Biochemist: The target is a bacteriophage protein from Pseudomonadota: MNNEKEIRWVGSSYDDILEFPAEARREAGFQLGRLQVGLDPEDWKPFDDLGPGVREVRIRDARGIYRVMYVAKFEEAIYVLHCFQKQTQATSKQDKEVTAVRYRAIVRERKAQT

The starting design is a 69-residue minibinder: MSPIERLVIELNAGIFLLDPDNYSEAIEEIKDAIEEIETSGLLKSKRYREYYKYLKKFLKIVEKRKAEA

How does it sit on the target?

Structural biologist: The predictions cannot place it with any confidence. All the structures and binding effects we discuss are computed, and none is an experimental measurement. Each mutant is compared with the parent sequence, meaning the best design up to that point.

Biochemist: What does E10Y+N22E do?

Structural biologist: It makes a far better predicted binder, and both edits enter the parent sequence. In the binder's first helix, Y10 lies against target R26, G29 and F30, where the glycine probably leaves room for a ring. In its second helix, E22 forms a salt bridge with target R25. Either edit, or both, could account for the gain.

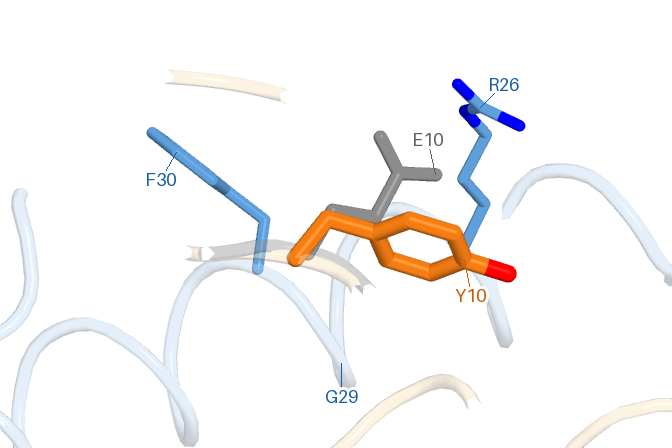
E10Y is shown with the old side chain in gray, the new one in orange, and target R26, G29 and F30 in blue. Only one of the repeated predictions is pictured each time, with dashes for its possible hydrogen bonds; the text follows the consensus of the predictions, so the two can differ.

Biochemist: And N12Y+E22D on top of that?

Structural biologist: That mutant is a poorer predicted binder. Binder Y12 keeps the hydrogen bond that N12 makes to target E4 and rests against target E4 and V37. Meanwhile D22, a carbon shorter than glutamate, hardly reaches target R25. The lost salt bridge is a plausible cost, though the tyrosine may contribute.

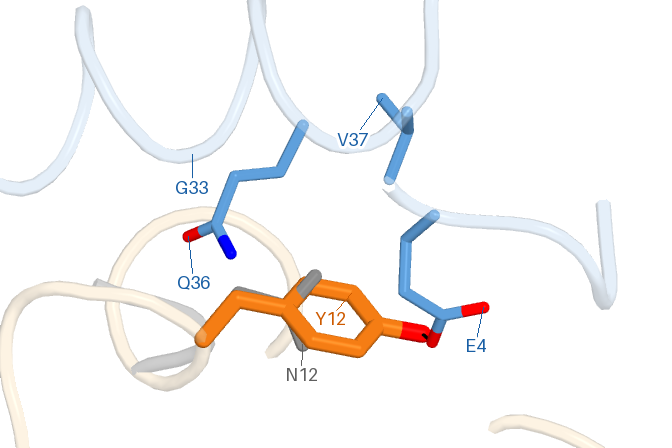
N12Y is shown with target E4, G33, Q36 and V37.

Biochemist: How does I9L fare?

Structural biologist: It is a poorer predicted binder than the parent sequence. Binder I9, in the first helix, fits against target F30, G33 and R34. Leucine keeps F30 but trades the other two for target M1 and V37. The side chains are equal in size and both hydrophobic, so where they branch seems to matter. Binder N12 gains a hydrogen bond to target Q36, evidently without compensating.

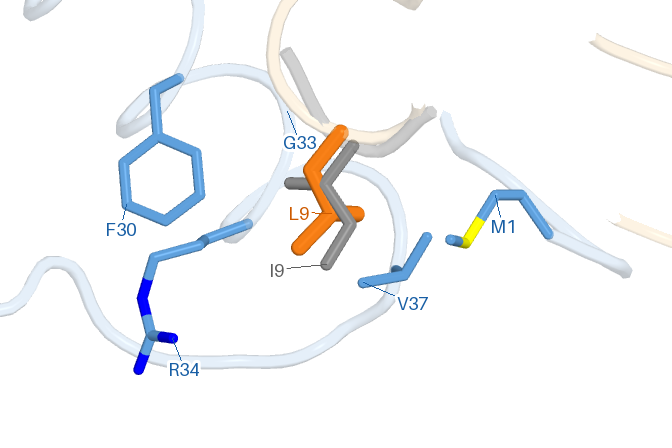
I9L appears among target M1, F30, G33, R34 and V37.

Biochemist: What about L17Q+D19E?

Structural biologist: The result is a far poorer predicted binder, with no reliable placement. In the parent sequence, L17 nestles against target W9, Y14 and I17 and makes a backbone hydrogen bond to target R25, which also pairs with D19 in the binder's loop. A polar glutamine probably suits that hydrophobic patch badly, but its effect cannot be separated from that of D19E.

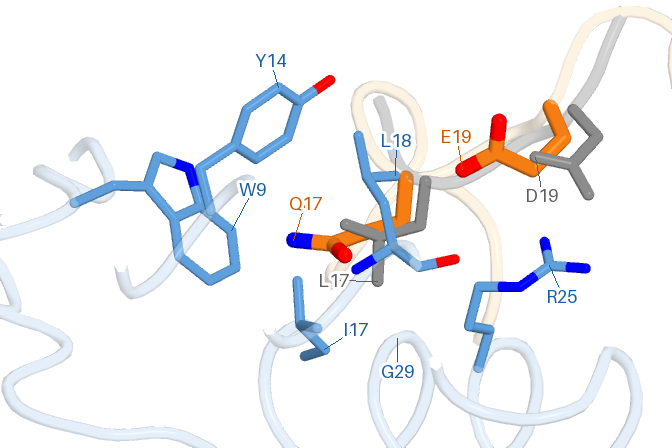
L17Q+D19E is laid onto the pose of the parent sequence, beside target W9, Y14, I17, L18, R25 and G29.

Biochemist: Suppose the edits are N12Y+E22A.

Structural biologist: Then we have a far poorer predicted binder. Y12 touches target E4 and V37 without the hydrogen bond, and A22 has no lasting partner, although binder L17 now leans on target R25. This differs from N12Y+E22D only at position 22 and suffers more, suggesting that even a short acid near R25 is worth more than alanine.

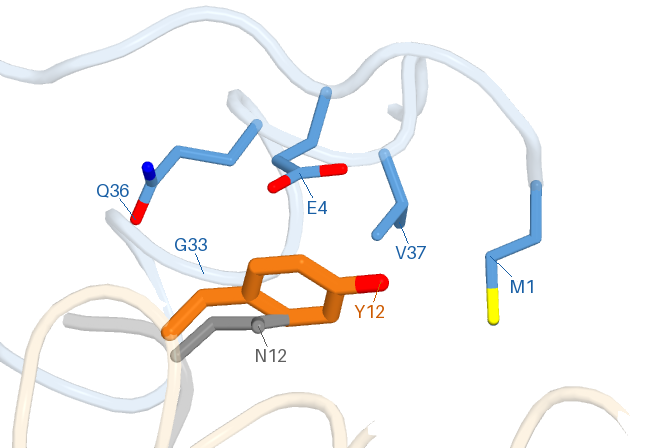
N12Y is drawn with target M1, E4, G33, Q36 and V37.

Biochemist: What happens with A13G?

Structural biologist: Predicted binding is about the same, so alanine stays. In the binder's first helix, A13 touches target G29 and L32 and makes a backbone hydrogen bond to target Q36. Glycine keeps only that bond, so the methyl group appears to add little.

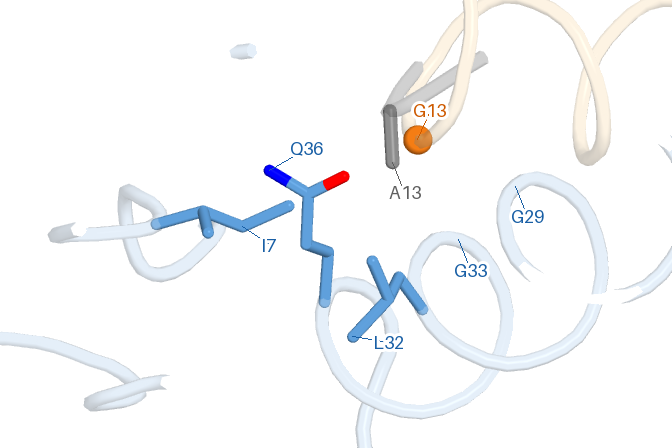
A13G is shown near target I7, G29, L32, G33 and Q36.

Biochemist: And reversing a charge with D19K?

Structural biologist: This one is a better predicted binder and becomes the parent sequence. The binder's loop gives up its salt bridge to target R25, while K19 lies along target L18 and R25 and hydrogen-bonds to that leucine's backbone. Lysine's reach apparently outweighs having like charges close together, perhaps because binder E22 is there to offset the arginine.

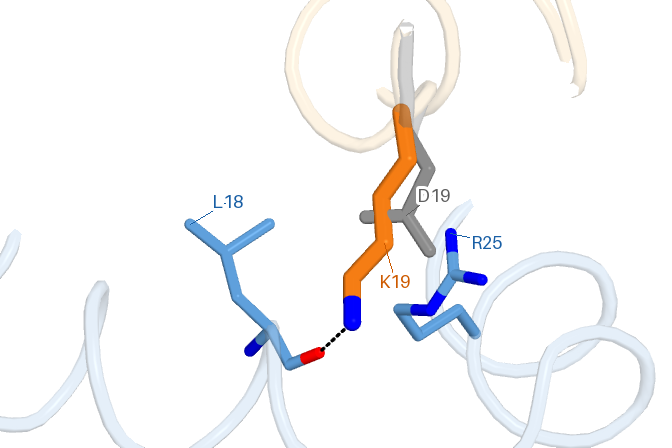
D19K is drawn beside target L18 and R25.

Biochemist: With K19 in place, what does A13G do?

Structural biologist: It gives a comparable predicted binder and is not kept. Alanine's contacts with target G29 and L32 give way to a backbone hydrogen bond with target Q36, and binder N12 comes up against target M1. The methyl group again looks dispensable.

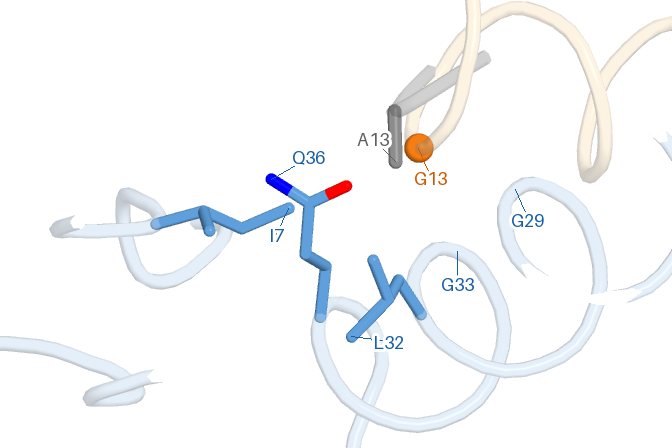
A13G appears with target I7, G29, L32, G33 and Q36.

Biochemist: What about A13H at the same position?

Structural biologist: Histidine makes it a far poorer predicted binder. The ring keeps target L32, loses G29 and reaches target I7 and W9. Since glycine is tolerated, I infer that this spot accepts small residues but cannot comfortably bury a bulky, polar one.

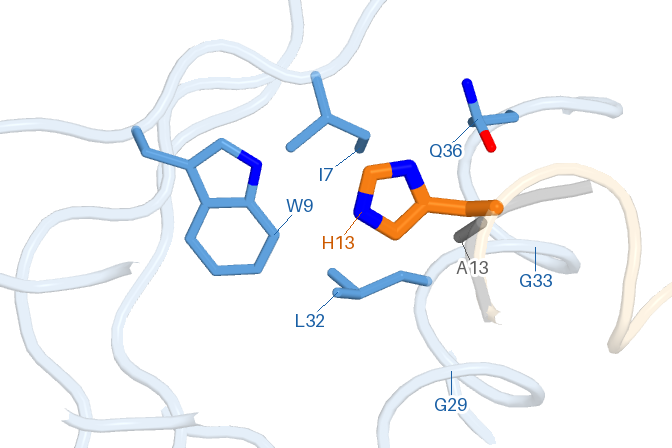
A13H is shown among target I7, W9, G29, L32, G33 and Q36.

Biochemist: How does F16G+L18K turn out?

Structural biologist: It is a much poorer predicted binder. Binder position 16 retains its backbone hydrogen bond to target Y14, but glycine may loosen the end of the first helix. In the binder's loop, L18 only grazes target R25, whereas K18 brings a positive charge near target R26. Flexibility, repulsion or both could be responsible.

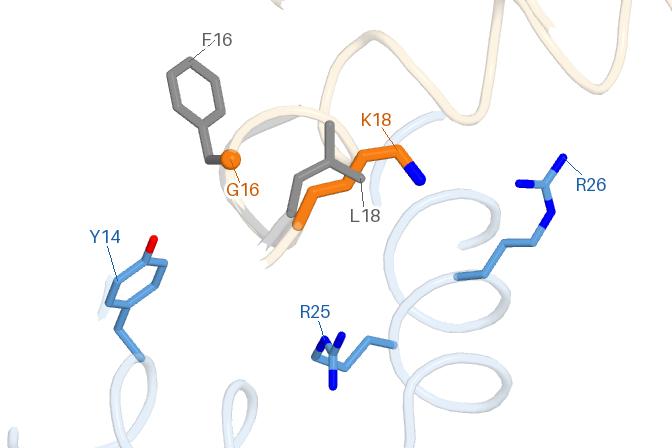
F16G+L18K is drawn with target Y14, R25 and R26.

Biochemist: And Y10H+L18V?

Structural biologist: That is a far poorer predicted binder too, and its position on the target becomes uncertain. The smaller histidine may not reproduce tyrosine's fit against target R26, G29 and F30. Binder L18 makes little contact, but valine could alter the loop's shape, so neither edit can take the blame alone.

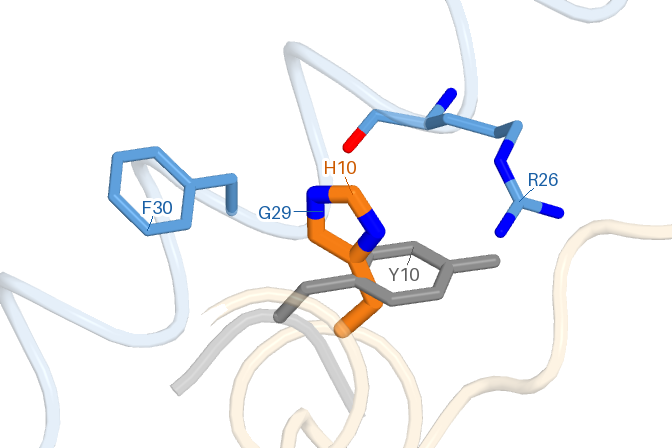
Y10H appears beside target R26, G29 and F30.

Biochemist: What comes of Y10E+N12L?

Structural biologist: A better predicted binder, so both edits are carried forward. E10, the starting residue, still lies against target R26 and F30 and adds a salt bridge to R26. Where N12 only brushes target M1, Q36 and V37, L12 settles onto target G33. Binder A13 loses touch with target G29, while Y54 in the binder's third helix meets target E4 and hydrogen-bonds to it. Charge pairing and hydrophobic contact may both help.

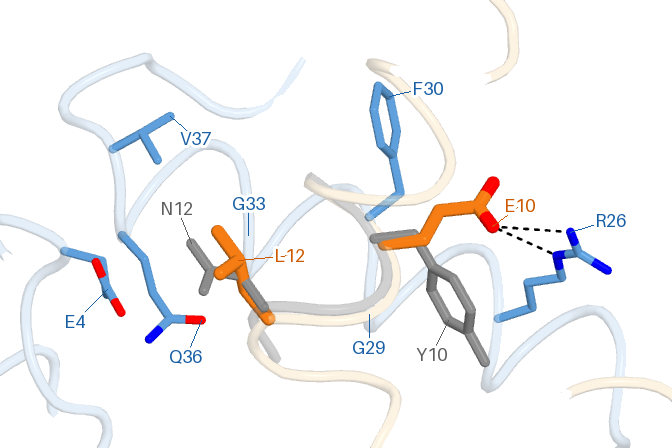
Y10E+N12L is shown with target E4, R26, G29, F30, G33, Q36 and V37.

Biochemist: Where does K19Q+E22F leave us?

Structural biologist: With a far poorer predicted binder. Q19 stays against target R25 but lacks the hydrogen bond to the backbone of target L18, and F22 exchanges the R25 salt bridge for contact with target A22. Binder L12 also leaves target G33. A new salt bridge from binder E25 to target R26 seems insufficient to cover these losses.

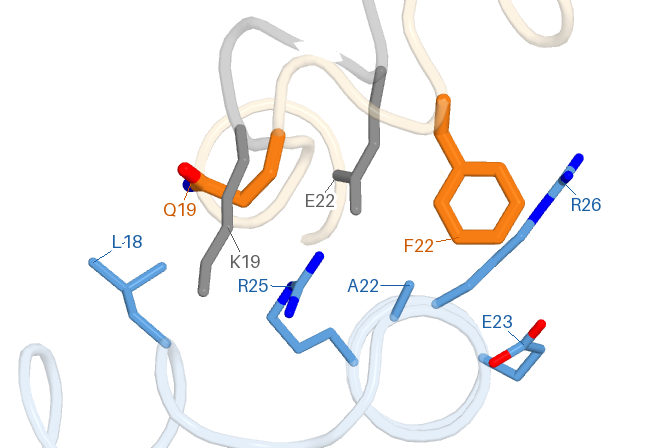
K19Q+E22F is drawn near target L18, A22, E23, R25 and R26.

Biochemist: How about E10Y+F16W?

Structural biologist: As a predicted binder it is about level with the parent sequence, which stays. Y10 and A13 regain target G29, but the salt bridges from binder E10 to target R26 and from binder R6 to target E27 disappear. W16 keeps the backbone hydrogen bond to target Y14. Tyrosine's fit may roughly balance the lost charge pairs, though tryptophan could mask a difference.

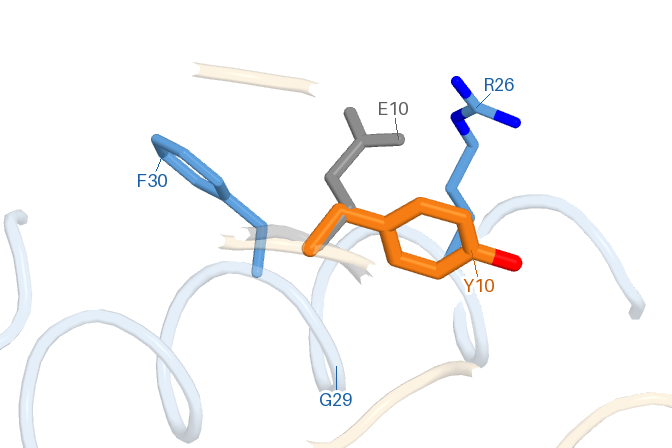
E10Y is shown against target R26, G29 and F30.

Biochemist: What do two threonines do, in I9T+L12T?

Structural biologist: They produce a poorer predicted binder. T9 touches the same target residues as isoleucine, F30, G33 and R34, while position 12 shifts from target G33 to E4. Smaller, more polar side chains probably cover this surface less well, and threonine is also less favorable in a helix.

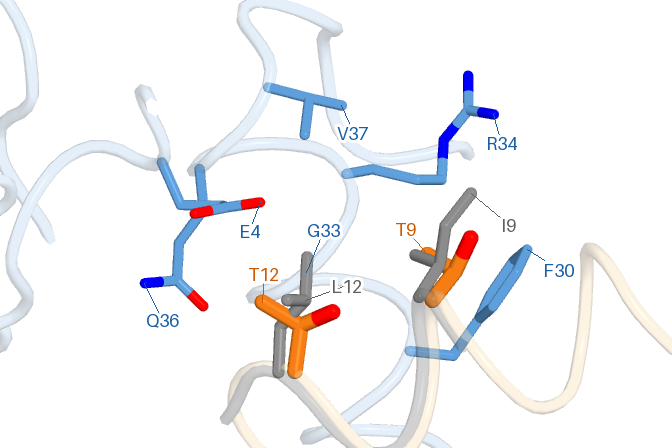
I9T+L12T appears with target E4, F30, G33, R34, Q36 and V37.

Biochemist: And E29N?

Structural biologist: It is neither a better nor a poorer predicted binder to any clear degree, so E29 stays. The edit removes a salt bridge from the binder's second helix to target R26, and asparagine finds no stable replacement. That bridge may be expendable because binder E10 also pairs with R26.

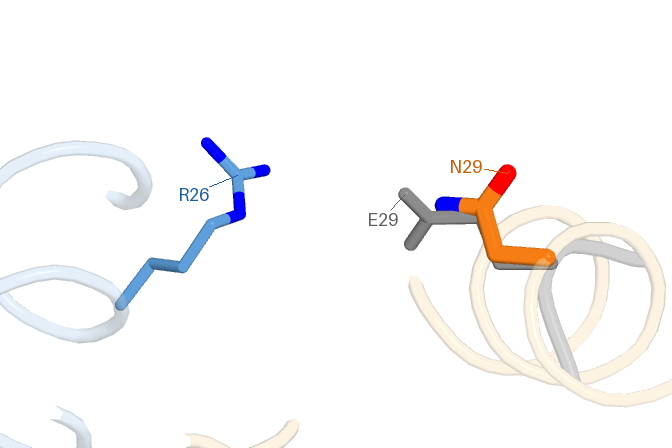
E29N is drawn beside target R26.

Biochemist: What is the effect of F16N?

Structural biologist: Predicted binding is essentially unchanged, and the parent sequence keeps F16. The backbone hydrogen bond to target Y14 persists, and the ring appears unnecessary. That suggests F16G+L18K suffers from glycine's flexibility or from the lysine, more than from losing an aromatic group.

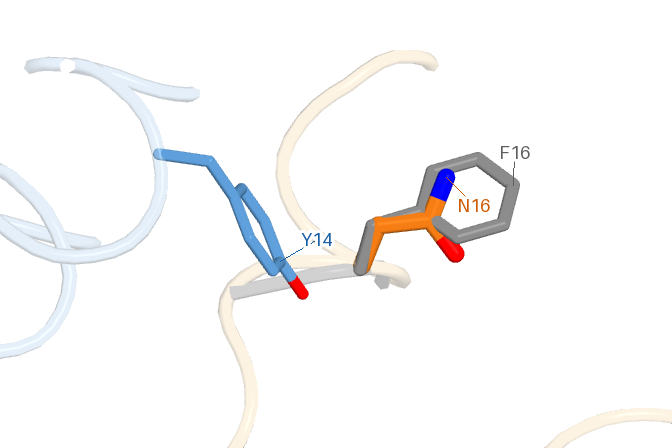
F16N is shown next to target Y14.

Biochemist: Which design comes out best overall?

Structural biologist: The one carrying N12L+D19K+N22E, a far better predicted binder than the start, with a confidently modelled interface: MSPIERLVIELLAGIFLLKPDEYSEAIEEIKDAIEEIETSGLLKSKRYREYYKYLKKFLKIVEKRKAEA

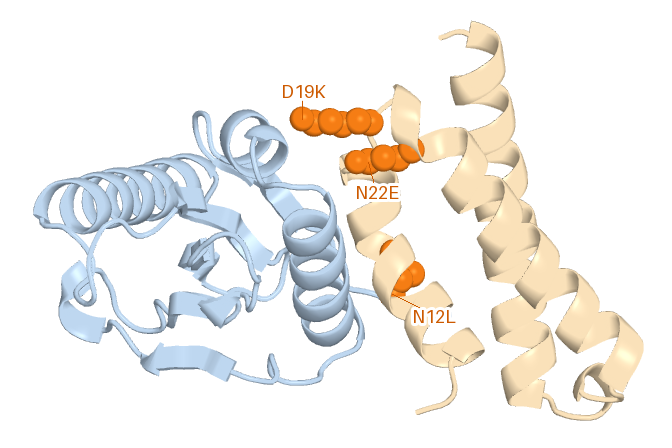
The whole final complex has the target in pale blue, the binder in pale orange, and side chains that differ from the start as orange spheres.

Biochemist: So what does this target want from a binder?

Structural biologist: The predictions favor a helix with a closely fitting hydrophobic face: I9 against target F30, G33 and R34, L12 over target G33, and L17 against target W9, Y14 and I17, with a small residue at binder position 13. Beside that face, they favor glutamate at 22 to pair with target R25 and lysine at 19 to reach the backbone of target L18. Binder position 10 accepts glutamate or tyrosine against target R26 and F30, while 16 and 29 both tolerate asparagine.

They disfavor leucine at 9 and histidine at 13. Less certainly, because the evidence comes from paired edits, they also argue against shortening or removing the acid at 22, making the hydrophobic face polar, and combining glycine at 16 with a positive charge near target R26.